# Mutational analysis of an antibody Fv designed against a HicB-like antitoxin

The target was the HicB-like antitoxin of toxin-antitoxin system domain-containing protein from Candidatus Vogelbacteria.

Target sequence: MKLKQKIYNYTAIFEPDMERGGYVVKVPALPGCVTQGDNLDDAQMNAREAIELYVEYMKDAKKQIPIEHRGRVIIDIPVAV

Starting Fv, numbered sequentially along each chain: VH: QVQLVQSGAEVKKPGSSVKVSCKASGGTLNTFVLSWVRQAPGQGLEWMGWIIPFLDRINYAQKFQGRVIITADESSNTAYMELNSLKSEDTAVYYCAKITRDYSPGSTERSAPYIDIWGQGTMVTVSS VL: DIVLTQTPLSLPVSLGDQASISCRSSQSLDDDDYDSNLHWYLQKPGQSPKLLIYKVSNRASGVPDRFSGSGSGTDFTLKISRVEAEDLGVYFCSQVSGKRTTTFGAGTKLELK

This is the structural model for those sequences.
């Protein structure tokens, strides 16, 4: 029988990798948590792996688990040049 | 697809050191759990330790504590295993290997970890 | 520390035979934090080990359906329904702990009679 897990949710930002294809993934709440994948699905799985390792380490080391900041906004700001 | 490519075979004298490299392609080694395993000729597999580079976490098997140094270089996407004070019984094939978990889409359940990808191995021969 | 005991250590077969390999753990692998913590690897002569079965019964990519795994608790079995020449080699069971320390069985050599 498995114990009930605590769920942590973090924003992950996927940016197209124009040189190699696929995506680079950054996790703002987790400094240094940067990974990549060949496509969106692969990048998402790799990000889950990296985030899990980060949070697991913080728990094991009895450190404060980083808090996801609320209220992030993504705005498209047009400019003419 | 992740691949692990290791440095070539080495012949060493007793008392010396060896440093084996493991370069990743198709993935970001900095966020791997990268493990080292050896196999003496005709023998089974023996776990040596692992590194999680971006967290600066390293875990050594007790047998190798004090003789093994595992490092990683993010810029070259390469990990290293250095074994010091070599003896003839250190003659073995040394593998790097990636530990992962099953990350099925939509699942939040933690699954047991396992080794999914192995390097090709590096033969280290220790002889006088 | 967990000890994995494989039987038999050598398994002579004819091509087309069914083969069965056992792995017994010194402690239950039904961990409350994890499901199914037993894996199988095949090492062909001169090659590195390759993942065959993970989490007791899941075939790795490219592994034929003639391979199946089963078991729970302390007792696990790998079966090959019809042995082919490419299946010859040494089979290892393995577990990885929550701290990611790794234990291997001693191996079972599948070889021709």
């Amino acid at each position: 029988m498995k114990l009930k897990q605590k769920i942590y949710n973090y924003t992950a930002i996927f940016e197209p990798d124009m040189e190699r294809g696929g995506y680079v993934v950054k996790v703002p709440a987790l400094p240094g948590c940067v990974t990549q994948g060949d496509n969106l699905d692969d990048a998402q799985m790799n990000a889950r792996e990296a985030i899990e390792l980060y949070v697991e380490y913080m728990k094991d080391a009895k450190k404060q688990i980083p808090i996801e900041h609320r209220g992030r906004v993504i705005i498209d700001i047009p400019v003419a040049v | 697809q992740v691949q692990l490519v290791q440095s070539g075979a080495e012949v060493k004298k007793p008392g010396s050191s060896v440093k084996v490299s493991c370069k990743a392609s198709g993935g970001t080694l900095n966020t791997f759990v990268l493990s080292w395993v050896r196999q003496a000729p005709g023998q089974g597999l023996e776990w040596m330790g692992w590194i999680i580079p971006f967290l600066d976490r390293i875990n050594y098997a007790q047998k190798f504590q004090g003789r093994v140094i595992i490092t990683a270089d993010e810029s070259s996407n390469t990990a290293y295993m250095e074994l010091n004070s070599l003896k003839s019984e250190d003659t073995a094939v040394y593998y790097c290997a990636k530990i992962t978990r099953d990350y099925s889409p939509g699942s939040t359940e933690r699954s047991a970890p396992y080794i999914d990808i192995w390097g090709q191995g590096t033969m280290v021969t220790v002889s006088s | 520390d967990i000890v994995l005991t494989q039987t038999p250590l050598s398994l002579p077969v004819s091509l087309g035979d069914q083969a069965s390999i056992s792995c017994r753990s010194s402690q239950s692998l039904d961990d409350d934090d994890y499901d199914s913590n037993l894996h199988w690897y095949l090492q062909k002569p001169g090659q590195s080990p390759k993942l065959l079965i993970y989490k007791v019964s899941n075939r790795a990519s490219g592994v034929p359906d003639r391979f199946s795994g089963s078991g729970s608790g302390t007792d696990f079995t790998l079966k090959i329904s019809r042995v082919e020449a490419e299946d010859l080699g040494v089979y290892f069971c393995s577990q990885v702990s929550g701290k990611r320390t790794t234990t291997f069985g001693a191996g079972t050599k599948l070889e021709l009679k």

All structures and changes in binding reported here were predicted by computation, not measured.

## Trial 1

With heavy-chain F54I + T100N + P105F, the predicted interaction with the target suffered severely. In the starting design, heavy-chain Phe54 of CDR-H2 lay against target Cys33, Ala50, Leu53 and Tyr54. In CDR-H3, Thr100 hydrogen-bonded to target Glu49, while Pro105 made no stable contact. The variant could not be placed reliably. Removing an aromatic ring from a hydrophobic patch was a plausible cause, but was not tested alone.

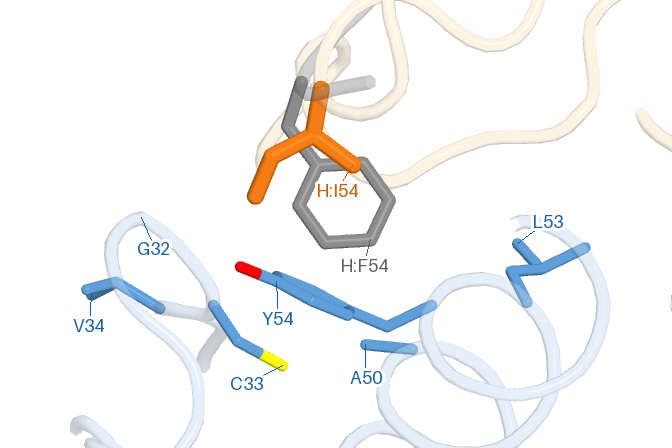
Heavy-chain F54I overlaid on the earlier pose near target Cys33, Ala50, Leu53 and Tyr54, with the old side chain gray, the new one orange and target residues blue. Each close-up shows one of several predicted models, with close polar atoms joined by dashes; some don't hold up in repeat predictions, and the text doesn't count them.

## Trial 2

Heavy-chain I52Y + T108V left the running best as the better predicted binder. Val108 in CDR-H3 kept the threonine's contact with target Ile7. In CDR-H2, Ile52 had touched target Leu53, and the larger tyrosine also reached Ala50. The pose shifted, and heavy-chain Thr31 lost its hydrogen bond to target Thr35 and its contact with Ala50, suggesting that the ring crowded this site.

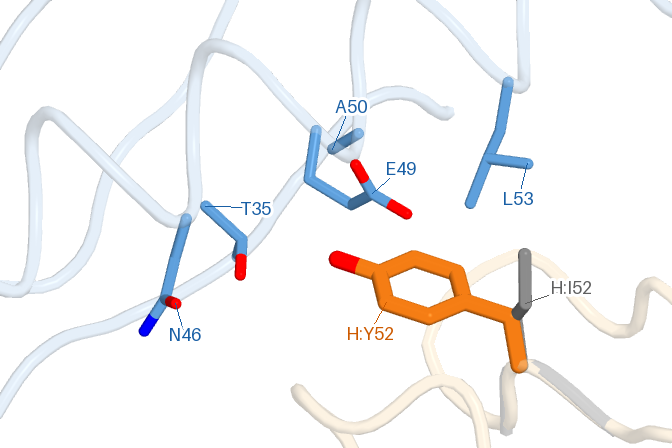
Heavy-chain I52Y near target Ala50 and Leu53, with the old binder overlaid on the new pose.

## Trial 3

For heavy-chain T28H, computed binding was at parity with the running best. Threonine and histidine at this CDR-H1 position both rested against target Thr35, so the ring appeared to add nothing here. The mutation was not kept.

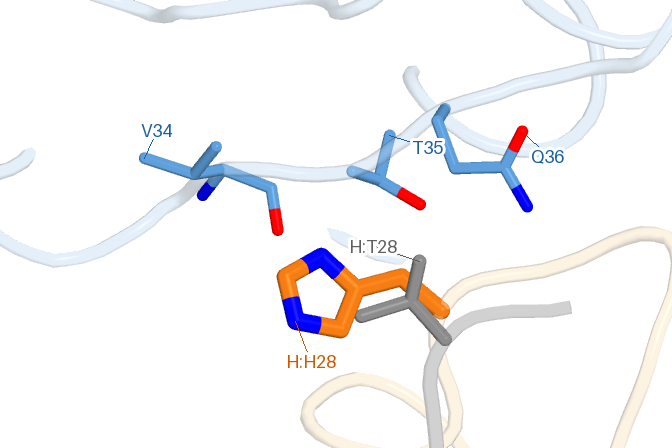
Heavy-chain T28H beside target Val34, Thr35 and Gln36.

## Trial 4

Heavy-chain R101K + light-chain D33G + G98N left the modelled interaction essentially unaffected and was not adopted. Arg101 in CDR-H3 had formed salt bridges with target Glu52 and Glu56, whereas lysine reached only Glu52. Heavy-chain Arg110 also lost its bridge to Glu56. Both light-chain positions remained marginal to the interface. Keeping a positive charge beside the acidic helix may have been sufficient.

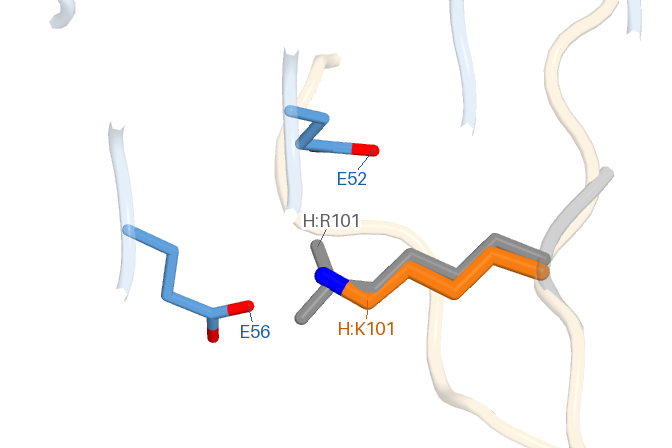
Heavy-chain R101K with target Glu52 and Glu56.

## Trial 5

Against heavy-chain R101Q + Y103D + light-chain Y34H, the running best was predicted to be much the better binder. The variant had no dependable binding geometry. In CDR-H3, glutamine removed the charge paired with target Glu52 and Glu56, and aspartate replaced a ring that had contacted target Arg48 and Glu49 and hydrogen-bonded to Glu52. Light-chain Tyr34 had only grazed Glu56. The more negative loop was probably a poor match for these glutamates.

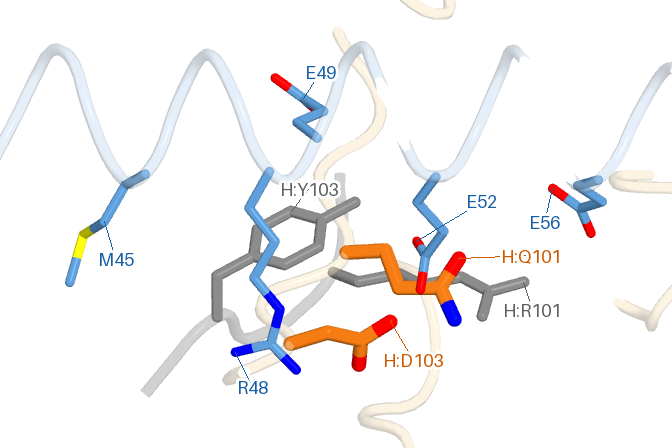
Heavy-chain R101Q + Y103D overlaid on the earlier pose near target Arg48, Glu49, Glu52 and Glu56.

## Trial 6

Light-chain L38I + R100F + T101I gave predicted binding level with the running best and was set aside. Position 100 in CDR-L3 exchanged a salt bridge to target Glu56 for nonpolar contact with Leu53, while heavy-chain Arg101 lost its bridge to target Glu52. The other mutated positions made no lasting contact before or after. Hydrophobic packing may have offset the lost charge pairing.

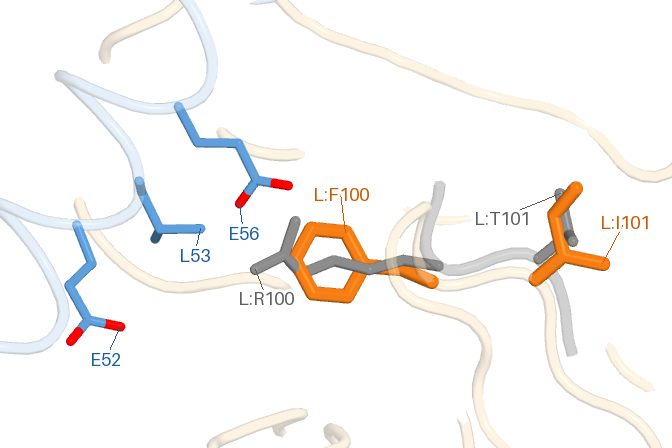
Light-chain R100F + T101I near target Glu52, Leu53 and Glu56.

## Trial 7

With light-chain Y34R, the computed interaction was about unchanged. This CDR-L1 residue went from brushing target Glu56 to brushing Lys2, consistent with a peripheral role. A new backbone hydrogen bond between heavy-chain Gln1 and target Asp42 brought no evident advantage, and the tyrosine stayed.

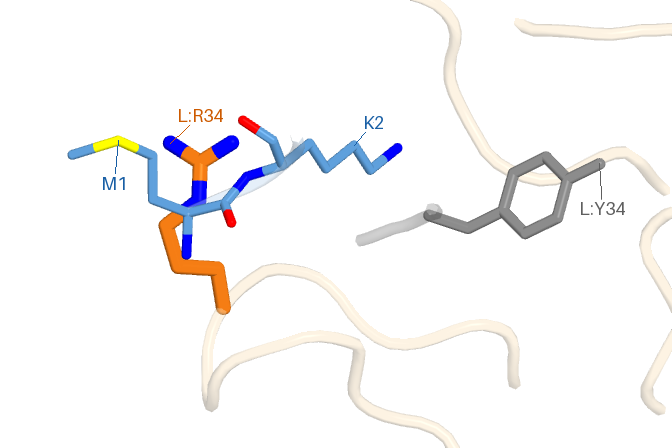
Light-chain Y34R near target Met1 and Lys2, with the old binder overlaid on the new pose.

## Trial 8

Light-chain Y34N was predicted to match the running best and was not kept. Asparagine gave up the tyrosine's slight contact with target Glu56. Elsewhere, the heavy chain gained hydrogen bonds to target Asp42 and Asn46 and lost others to Thr35 and Arg48. Together with trial 7, this suggested that light-chain position 34 contributed little.

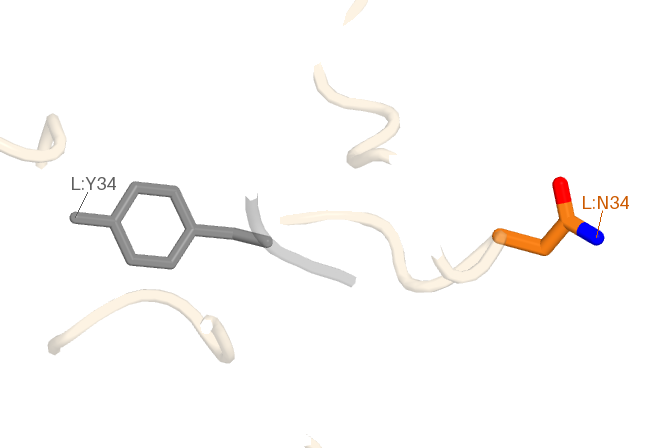
Light-chain Y34N, with the old binder overlaid on the new pose and no target residue close enough to draw.

## Trial 9

For heavy-chain I52H + E109Y, the result was a large loss in predicted binding, and no pose could be trusted. Histidine put a polar ring where Ile52 had met target Leu53, and tyrosine removed the CDR-H3 charge that had paired with target Lys2. Either could have been responsible, although both variants that replaced Ile52 with a ring fared poorly.

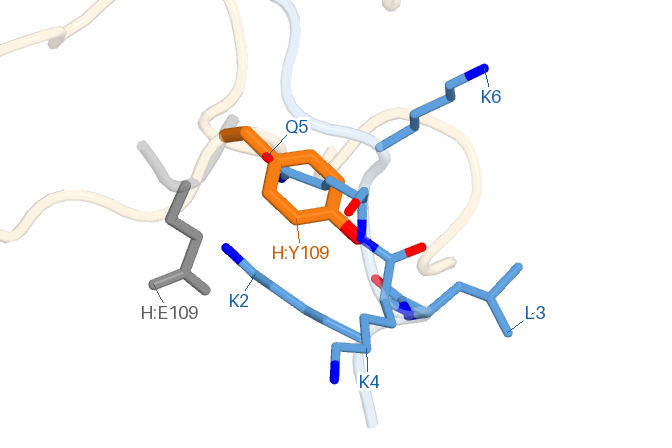
Heavy-chain E109Y overlaid on the earlier pose beside target Lys2 through Lys6.

## Trial 10

With heavy-chain G27L + I99V + light-chain D32G, the modelled interaction suffered. The heavy-chain positions kept their faint contacts with target Gln36 and Glu49, respectively, while light-chain position 32 lost its slight contact with the target's N-terminus. These small changes did not explain the result. The cost may have been indirect, since heavy-chain Phe54 and Lys98 disengaged from target Leu53 and Glu49.

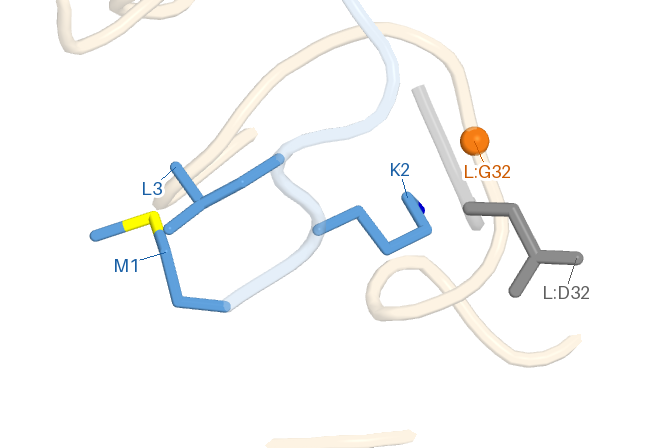
Light-chain D32G near target Met1, Lys2 and Leu3.

## Trial 11

Heavy-chain G26L + F54G + light-chain R100H left the running best as by far the better predicted binder. The variant's placement was uncertain. Heavy-chain Gly26 had only skimmed target Gln36, but F54G stripped the ring from the hydrophobic patch, and R100H replaced a partner of target Glu56. Because trial 6 had tolerated losing that arginine, Phe54 was the likelier factor, as in trial 1.

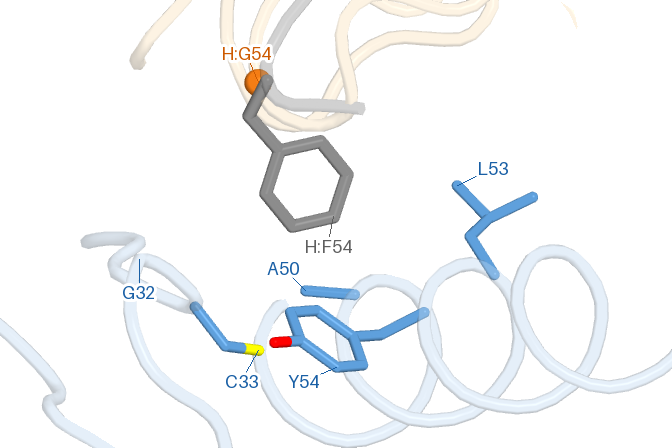
Heavy-chain F54G with target Cys33, Ala50, Leu53 and Tyr54.

## Trial 12

Heavy-chain R57Y produced a gain in predicted binding and became the running best. Arginine at this CDR-H2 position had contacted target Tyr57. The new tyrosine kept that contact, lay against target Asp60 and hydrogen-bonded to it. Nearby, heavy-chain Phe54 traded target Leu53 for Gly32. The gain belonged to this single mutation, probably because a rigid ring tipped with a hydroxyl suited neighbouring aromatic and acidic residues.

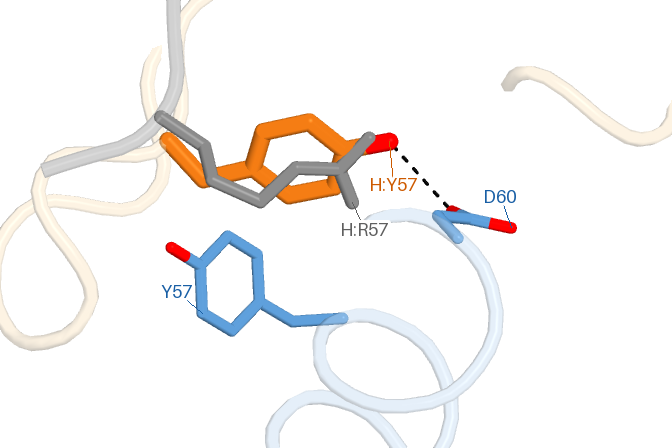
Heavy-chain R57Y with target Tyr57 and Asp60.

## Trial 13

With heavy-chain R101P, the predicted interaction suffered greatly. Proline touched target Glu49 but could not replace the arginine's salt bridges to Glu52 and Glu56. Heavy-chain Lys98 and Arg110 also lost their bridges, and heavy-chain Asp102 came close to the like-charged target Glu52. Since lysine had been tolerated here, the loss probably reflected the missing charge, a proline-distorted CDR-H3, or both.

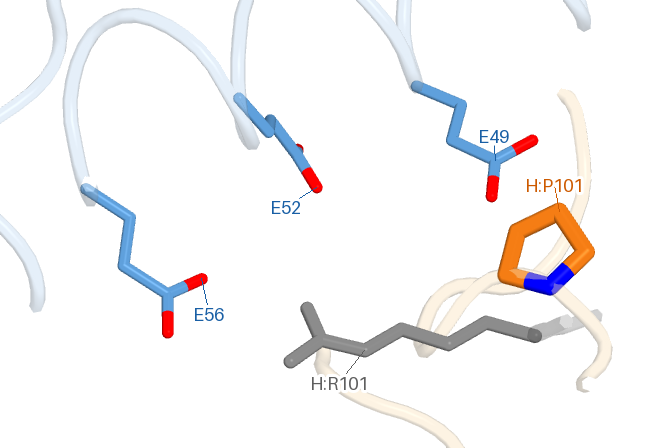
Heavy-chain R101P near target Glu49, Glu52 and Glu56.

## Trial 14

Heavy-chain F32S + S104D + light-chain D30E was predicted to outperform the running best and was carried forward. Heavy-chain position 32 had no stable contact in either form, and light-chain Glu30 newly grazed target Lys2. Asp104 in CDR-H3 preserved the serine's backbone hydrogen bond to target Arg48 while placing a negative charge near that basic residue. Heavy-chain Thr31 and Arg110 gained packing against target Thr35 and Gln5, respectively, although heavy-chain Lys98 lost its bridge to Glu49. The contacts did not single out a cause.

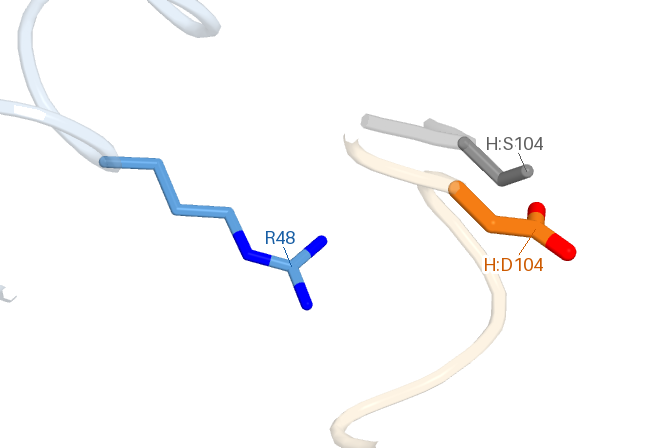
Heavy-chain S104D beside target Arg48.

## Trial 15

For heavy-chain T28H + L29F, computed binding showed a gain over the running best, and both mutations were kept. Thr28 had by now only skirted target Thr35 and Gln36, whereas His28 lay against target Asn46 and hydrogen-bonded to it and to Glu49. Heavy-chain Gly27 gained a backbone hydrogen bond to target Gln36, and light-chain Asp35 a salt bridge to target Lys2. T28H alone had been neutral in trial 3. Phe29, which like the leucine made no stable contact, may have repositioned CDR-H1, but so may the mutations adopted in between.

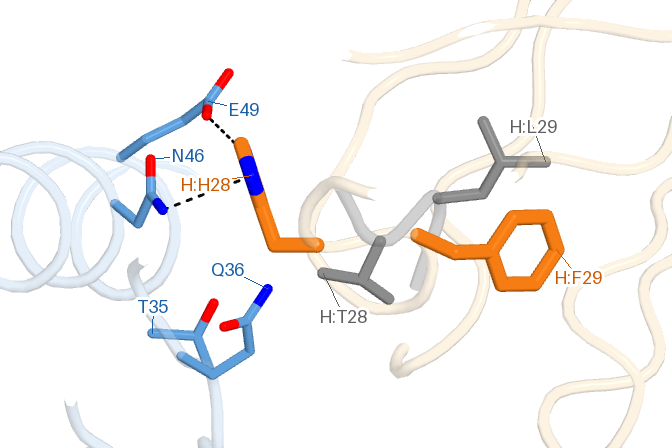
Heavy-chain T28H + L29F with target Thr35, Gln36, Asn46 and Glu49.

## Trial 16

With heavy-chain R101K + Y103E + light-chain D35S, the modelled interaction suffered. In CDR-H3, Lys101 again bridged only to target Glu52. Glu103 gained a salt bridge to target Arg48, but gave up the tyrosine's packing and hydrogen bond and brought a like charge near Glu52. Light-chain Ser35 lost the bridge to target Lys2. R101K had been tolerated in trial 4, which made the other two mutations the likelier causes.

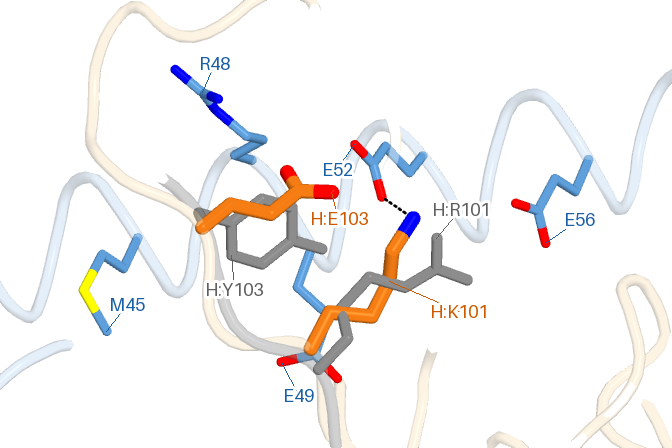
Heavy-chain R101K + Y103E near target Arg48, Glu49, Glu52 and Glu56.

## Trial 17

Heavy-chain T100S + light-chain R100F matched the running best in predicted binding and was not adopted. Serine lost the threonine's by now faint contact with target Glu49. As in trial 6, phenylalanine exchanged the salt bridge to target Glu56 for contact with Leu53, apparently an even trade. Light-chain Asp35 also lost its bridge to target Lys2 without evident cost.

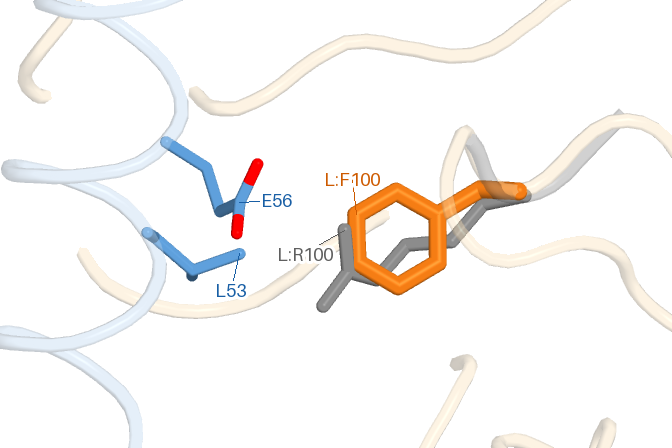
Light-chain R100F with target Leu53 and Glu56.

## Final design and target preferences

The best design came from trial 15 and carried heavy-chain T28H + L29F + F32S + R57Y + S104D + light-chain D30E. It was predicted to bind far better than the starting Fv, and its interface was modelled with confidence.

Final sequence: VH: QVQLVQSGAEVKKPGSSVKVSCKASGGHFNTSVLSWVRQAPGQGLEWMGWIIPFLDYINYAQKFQGRVIITADESSNTAYMELNSLKSEDTAVYYCAKITRDYDPGSTERSAPYIDIWGQGTMVTVSS VL: DIVLTQTPLSLPVSLGDQASISCRSSQSLEDDDYDSNLHWYLQKPGQSPKLLIYKVSNRASGVPDRFSGSGSGTDFTLKISRVEAEDLGVYFCSQVSGKRTTTFGAGTKLELK

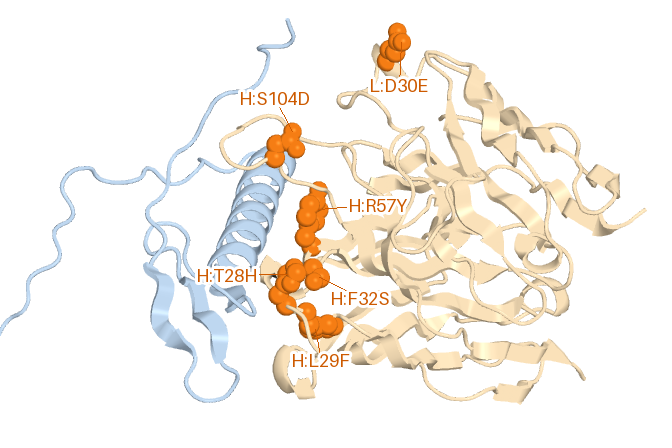
The final complex, with the target pale blue, the binder pale orange and side chains that differ from the start as orange spheres.

The predictions favored hydrophobic heavy-chain residues over target Cys33, Ala50, Leu53, Tyr54 and Tyr57: aliphatic Val33, Ile52 and Leu55, and aromatic Phe54. At the edges of this patch they favored hydrogen-bonding side chains, with heavy-chain Tyr57 reaching target Asp60, Thr31 reaching Thr35, and His28, in the final CDR-H1 context, reaching Asn46 and Glu49.

Target Glu52 and Glu56 were best met by positive charge, above all at heavy-chain position 101, supported by heavy-chain Arg110 and the ring and hydroxyl of Tyr103. The light chain was more permissive, accepting several residues at position 34 and either arginine or phenylalanine at 100.

The clearest change to avoid was proline at heavy-chain position 101. On the evidence of combined mutations only, the predictions also disfavored a smaller side chain at heavy-chain position 54, a ring at 52 and an acidic residue at 103.